Interviewer: The starting design is a 75-residue minibinder against a bacterial ribosomal-protein-alanine acetyltransferase.

The target sequence is: MTLSPLTQNDCSRASLLHQEVFFKGWSEIDFLDLLKEPHIHGLKITENGVLTSYILWRVVEDEAEILTLVVTPFFQKKGQGSQLLHELTNHLIQNGVSYLFIEVAEDNMAGRAFYERHSFLFRNKRPKYYRREGNNLVAALNLSKRLL

The starting binder is: MDLRRVAEEIAERLREALPSARVEPLRRRRDGTKFAPIKADYEEGGRRRFLYIALDERGRLRVTVYERRPAQTAV

Predicted complex (target, then binder):
Amino acid sequence: MTLSPLTQNDCSRASLLHQEVFFKGWSEIDFLDLLKEPHIHGLKITENGVLTSYILWRVVEDEAEILTLVVTPFFQKKGQGSQLLHELTNHLIQNGVSYLFIEVAEDNMAGRAFYERHSFLFRNKRPKYYRREGNNLVAALNLSKRLL
Amino acid sequence: MDLRRVAEEIAERLREALPSARVEPLRRRRDGTKFAPIKADYEEGGRRRFLYIALDERGRLRVTVYERRPAQTAV
């Protein structure tokens, strides 16, 4: 297991994982465009050279927002998400970031439980935010964690 | 200069200019001398946008606009 920066060389594999896991996963070009932005950063975990999980975030002034946190199905619920989040949190604290934000779909019970377990608190709810099959729309829960 | 009053004025004008925008309440930064960026998300032309306005001690503005993608989590 190796924890290291997510870079532009990872975008093809990151896209494949994202599309495996999410209904409308992001393309390789989406990842390339994101990682070119100067305020967007990423961390990844590899197992025997294979990408298994990653987190992307944006920093503006003293705030940060998680853009995506993905673990391959085989490794889900085995601590990789927690490992990525812990390393991110330590990094943000060291850089003077005061708050970390995340949006999570209301119907994403595992994601909600994960962020709650890591001391994220509910802030507000945005209706009709995530698109699902059959033209269904699902609310987003906006969560935050105070770091400083 | 009264940075709080300036930030409140900017937030008010932003709500007027972008009626669909959700403008966050102003937050004082931990050091007590600054405010966090003025923050809004809004929809324009079918695109979701995220707006940050940073205000320095001289009242100068730095405006950043990003296209916003719904965040995705699977853990």

How does it sit?

Designer: Every structure and outcome here is computed, not measured. The binder's tail lies along a target strand, with Q72 and A74 making backbone hydrogen bonds to target L67, L69 and V71. Just upstream, binder R68 forms salt bridges with target E65 and E103. The binder's sheet covers target V60 and the acidic E61, D62 and E63 beside it, presenting Y52 and several basic side chains.

Interviewer: Taking that as the incumbent, the best design so far, describe the change in predicted affinity from A36N+A54N+Y66S.

Designer: Predicted affinity falls. Binder Y66 rests against target E37 and R58, which serine hardly reaches. N54 adds a hydrogen bond to target E61, and position 36 stays peripheral. Lost aromatic packing may matter, but the three mutations aren't separated.

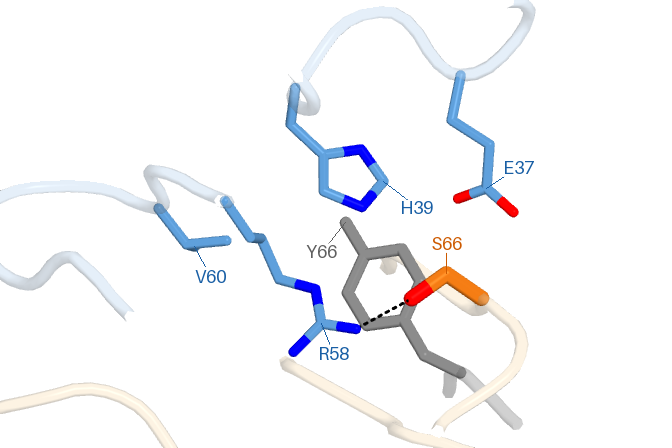
Y66S is shown with the old side chain in gray, the new one in orange, and target E37, H39, R58 and V60 in blue. Dashes in these pictures mark polar contacts in a single prediction; a bond that most other predictions lack is treated as absent in the text.

Interviewer: What's the effect of T73Y on binding?

Designer: Negative, as modelled. In the tail, threonine hydrogen-bonds to target Y115 and, through its backbone, to N108. Tyrosine trades those bonds for packing against target L69, I102 and V104. Neighbouring binder residues A71 and Q72 also lose backbone bonds, suggesting that this ring shifts the tail.

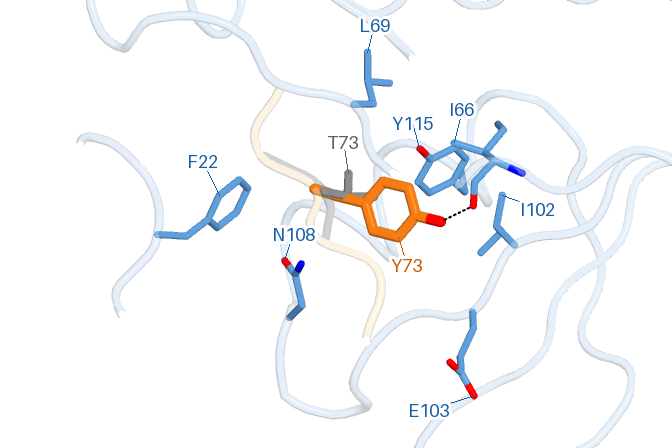
T73Y is shown among target residues including L69, I102, N108 and Y115.

Interviewer: If the incumbent acquires P70V+Q72N+T73M, which direction does binding move?

Designer: Probably nowhere; the prediction is flat. V70 keeps contact with target Y130 and exchanges Y129 for E103. N72 loses the backbone pairing with target L67 and L69, while M73 settles against target T68, L69, I102 and Y115. New hydrophobic contact may offset the lost hydrogen bonds.

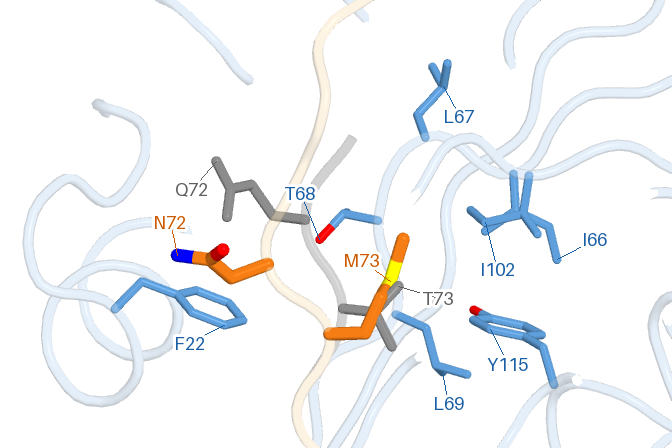
Q72N and T73M are shown with target residues including F22, L67, L69 and Y115.

Interviewer: So if I introduce R62H, does binding go down?

Designer: No, it's predicted to hold steady. This sheet position gives up its salt bridge to target E61, which histidine only grazes. Either that bridge contributes little or new contacts elsewhere compensate.

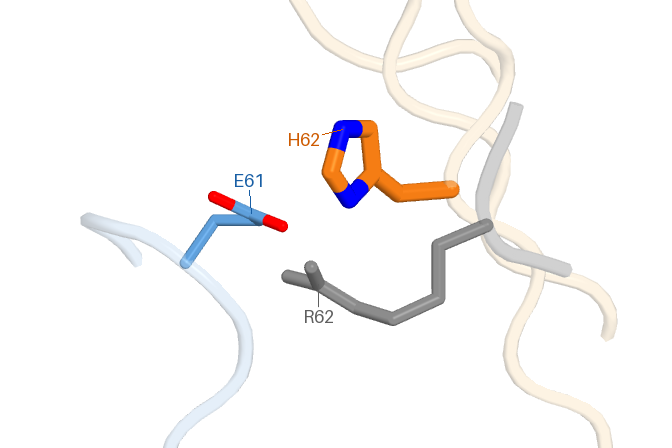
R62H is shown beside target E61.

Interviewer: Could Y66Q weaken the interaction?

Designer: Unlikely; it's expected to stay similar. The ring's packing against target E37 and R58 gives way to a hydrogen bond with R58. A long polar side chain appears to be an adequate substitute on this strand.

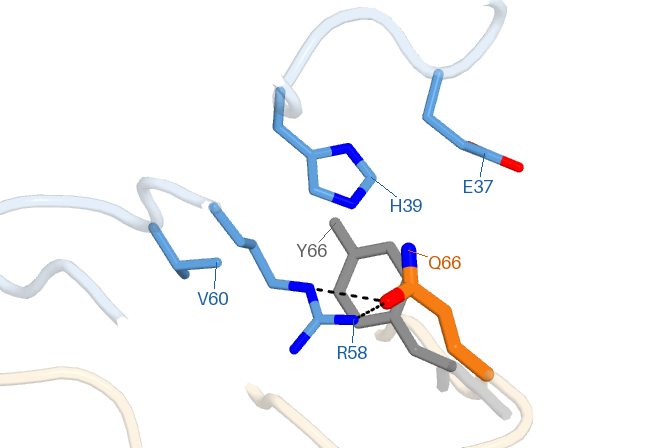
Y66Q is shown with target E37, H39, R58 and V60.

Interviewer: Describe what R22N+D41Q+P70W does to predicted affinity.

Designer: It falls. Position 22 remains marginal, and Q41 swaps a salt bridge with target R126 for a hydrogen bond to Y129. W70 still lies against target Y129 and Y130, but binder A71 and Q72 lose backbone bonds. A bulky loop residue might displace the tail, though this mutant can't isolate that.

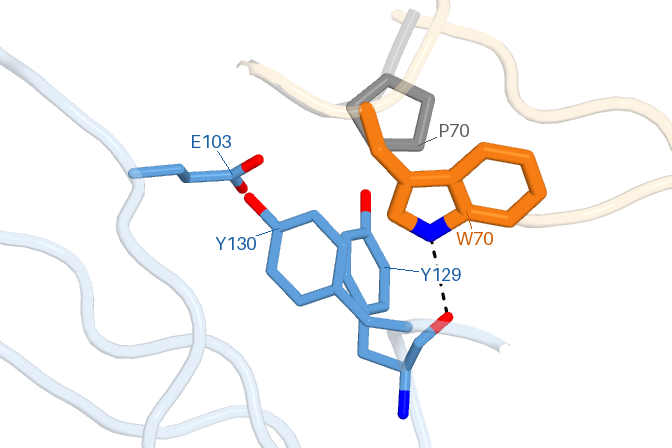
P70W is shown with target E103, Y129 and Y130.

Interviewer: What's the effect of D41N?

Designer: Neutral, by prediction. Asparagine on this strand still touches target R126 but can't form the salt bridge, so the charge looks dispensable. The starting design remains the incumbent.

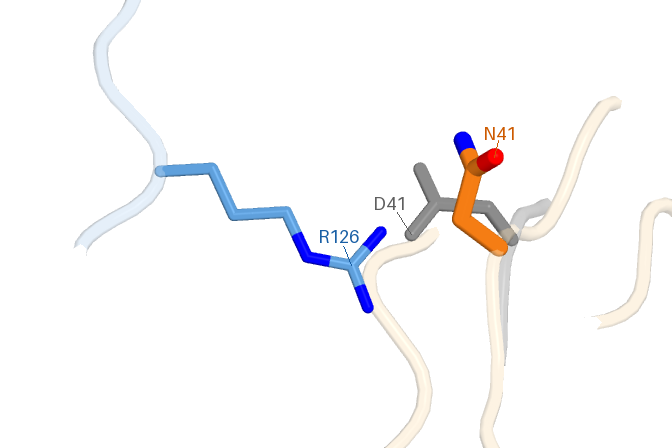
D41N is shown beside target R126.

Interviewer: Suppose the incumbent acquires R62E. Which way does binding move?

Designer: Most likely nowhere; computed binding stays level. The bridge to target E61 disappears, and glutamate finds no lasting partner. With histidine also tolerated, that bridge seems to be worth little, as is common when water can solvate the separated charges.

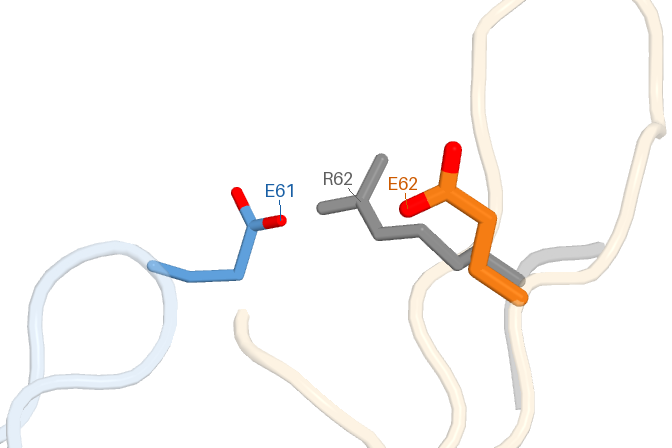
R62E is shown beside target E61.

Interviewer: If I introduce T73W, does binding drop?

Designer: No, it holds steady in the model. Tryptophan loses threonine's hydrogen bonds but gains one to the backbone of target E103, and packs broadly against target I66, L69, I102 and V104. There is evidently room, so bulk alone can't explain the tyrosine result.

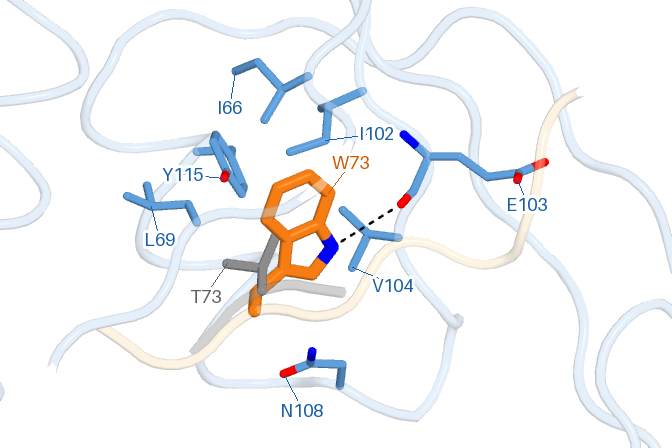
T73W is shown among target residues including I66, L69, I102, E103 and Y115.

Interviewer: Could E12R weaken the interaction?

Designer: Unlikely; it's predicted to strengthen it, and this mutant becomes the incumbent. Position 12 is on the binder's helix, where neither residue keeps contact with the target. The contacts don't explain the gain, although extra positive charge might suit the acidic site from a distance.

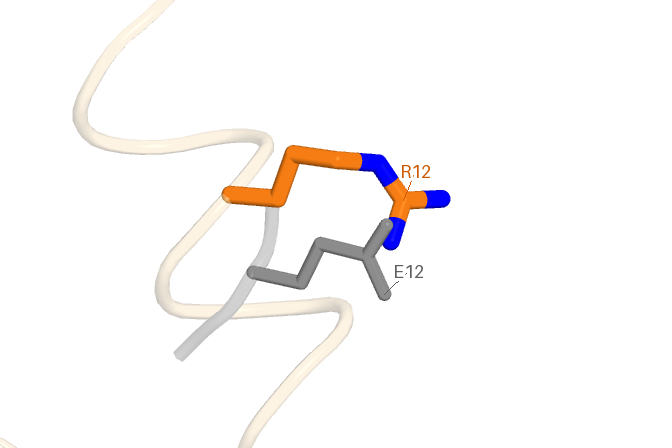
E12R is shown with no target residue close enough to draw.

Interviewer: With E12R carried forward, describe the change from E24A+R62E+R69P.

Designer: Predicted affinity falls. Each mutation removes a salt bridge, to target R123, E61 and D30 respectively, although P69 still touches target W26 and D30. R62E alone is neutral in the starting design, which points toward the two loop mutations or the accumulated losses.

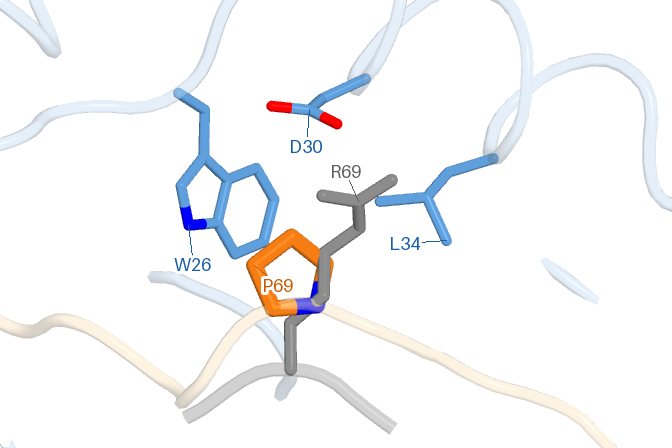
R69P is shown with target W26, D30 and L34.

Interviewer: What's the effect of Y52F?

Designer: Negative, in the prediction. From the sheet, tyrosine contacts target V60, E61 and E63, while phenylalanine here keeps only V60. Binder A71 also loses its backbone bond to target E103. The hydroxyl may help seat the ring against the acidic residues in this incumbent.

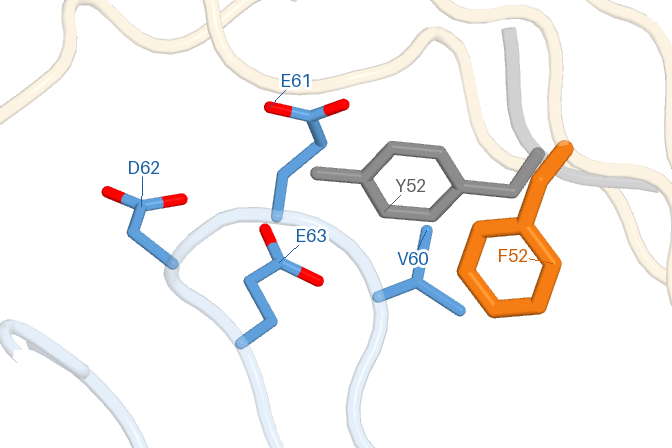
Y52F is shown with target V60, E61, D62 and E63.

Interviewer: If the incumbent acquires R30G+R48K+Y52Q, where does binding go?

Designer: Downward, the model suggests. G30 leaves target R146, shedding both packing and a like-charge pairing, and K48 makes no stable contact. Q52 touches only target V60. That narrower coverage resembles Y52F, but the other mutations may contribute.

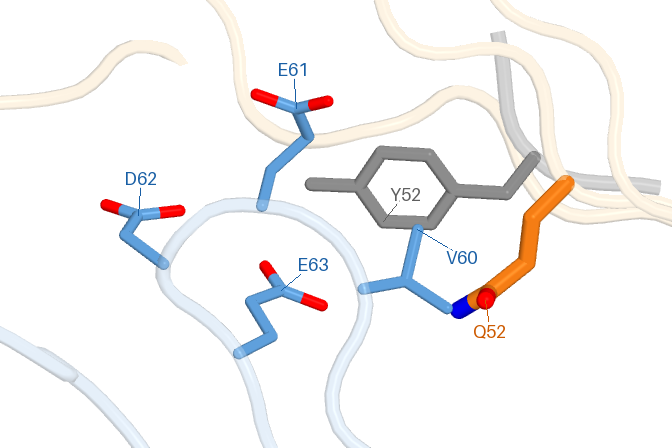
Y52Q is shown with target V60, E61, D62 and E63.

Interviewer: So if I introduce Y52V+R62F+P70L, does binding go down?

Designer: Yes, predicted binding drops sharply. V52 retains only target V60, F62 loses the bridge to target E61, and L70 keeps proline's partners, target Y129 and Y130. Thinner coverage of the acidic patch and a looser loop could add up, but the contacts don't fully explain so large a fall.

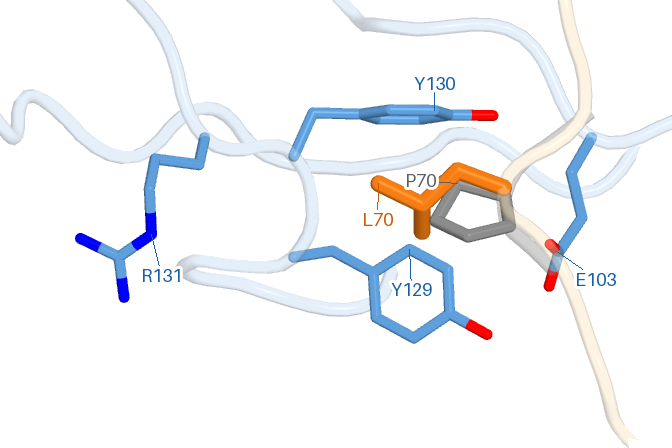
P70L is shown with target E103, Y129, Y130 and R131.

Interviewer: Could K34P weaken the interaction?

Designer: Unlikely; the modelled interaction strengthens, so K34P joins E12R in the incumbent. Neither residue at this strand position engages the target. Elsewhere, binder R27 and R29 gain bridges to target D62 and E61, while binder E24 and D41 lose theirs. Proline may steady the nearby backbone. The bond from binder A71 to target E103 goes too, so losing it needn't be harmful.

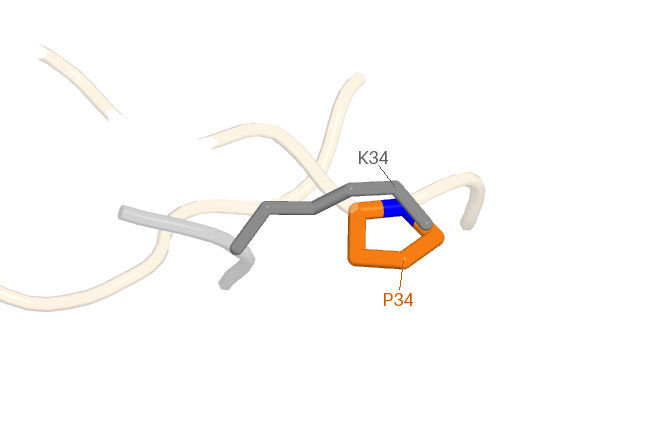
K34P is shown with no target residue near enough to draw.

Interviewer: Describe the change in predicted affinity from R68E.

Designer: It falls steeply, and the binder can no longer be placed reliably on the target. The loop arginine bridges target E65 and E103, despite having target R126 nearby. Glutamate would put a negative charge beside both acids, so repulsion is a reasonable inference, though its actual contacts are unknown.

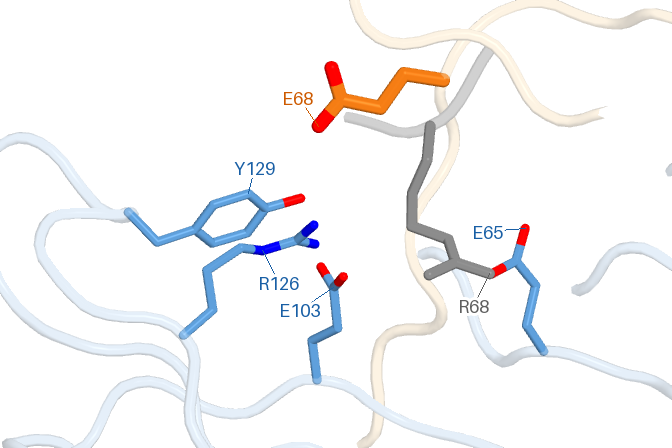
R68E is laid onto the earlier design's pose, with target E65, E103, R126 and Y129.

Interviewer: What does S20A+R48P+Y52F do to binding?

Designer: Positive, as predicted, making this the incumbent. Loop position 20 stays clear of the target. P48 withdraws a positive charge from beside target R126, possibly easing repulsion. F52 now covers target V60, E61 and E63, though without tyrosine's hydrogen bond to D62, and binder F35 gains contact with target E61. No single mutation can take the credit, but Y52F, unfavorable alone in an earlier incumbent, is accommodated in this setting.

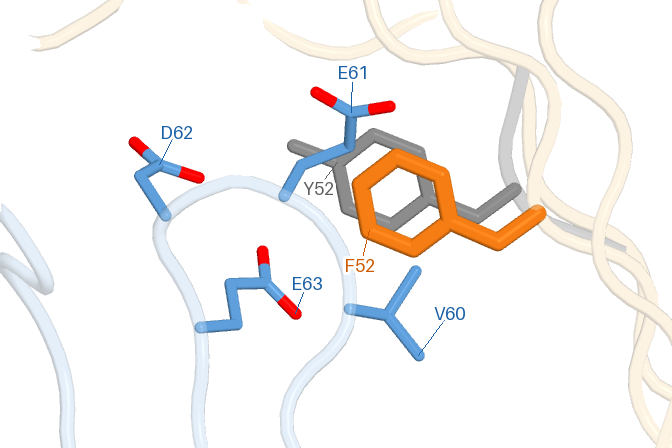
Y52F is shown in this mutant with target V60, E61, D62 and E63.

Interviewer: Which design comes out best overall?

Designer: The one carrying E12R+S20A+K34P+R48P+Y52F. It's predicted to bind far better than the start, with a confidently modelled interface. Of the mutated residues, only F52 keeps contact with the target.

Its sequence is: MDLRRVAEEIARRLREALPAARVEPLRRRRDGTPFAPIKADYEEGGRPRFLFIALDERGRLRVTVYERRPAQTAV

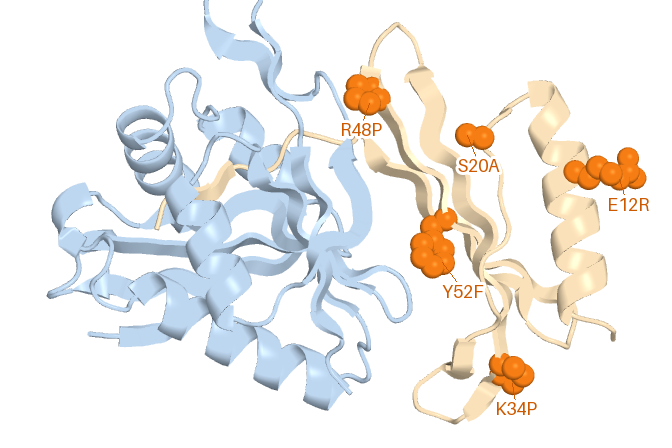
The final complex is shown with the target in pale blue, the binder in pale orange, and side chains that differ from the start as orange spheres.

Interviewer: What does this target want from a binder?

Designer: The predictions favor arginine at binder position 68, between target E65 and E103. The best design also keeps its extended tail: Q72 and A74 pair with the target strand, and hydrophobic V75 meets target L69, V71 and F114, although 74 and 75 are never varied. Position 73 accepts threonine or tryptophan. Binder R69 stays against target D30, and P70 against target Y129 and Y130, with no replacement mutant improving on them.

On the sheet, the predictions favor an aromatic residue at 52 that spans target V60, E61 and E63, with basic R27, R29 and K39 facing the acidic patch. The charges at binder 41 and 62 look optional, and 66 takes tyrosine or glutamine. Away from direct contact, arginine at 12 and proline at 34 are favored.

They disfavor tyrosine at 73, changes that leave 52 touching only target V60, and, most clearly, an acidic side chain at 68.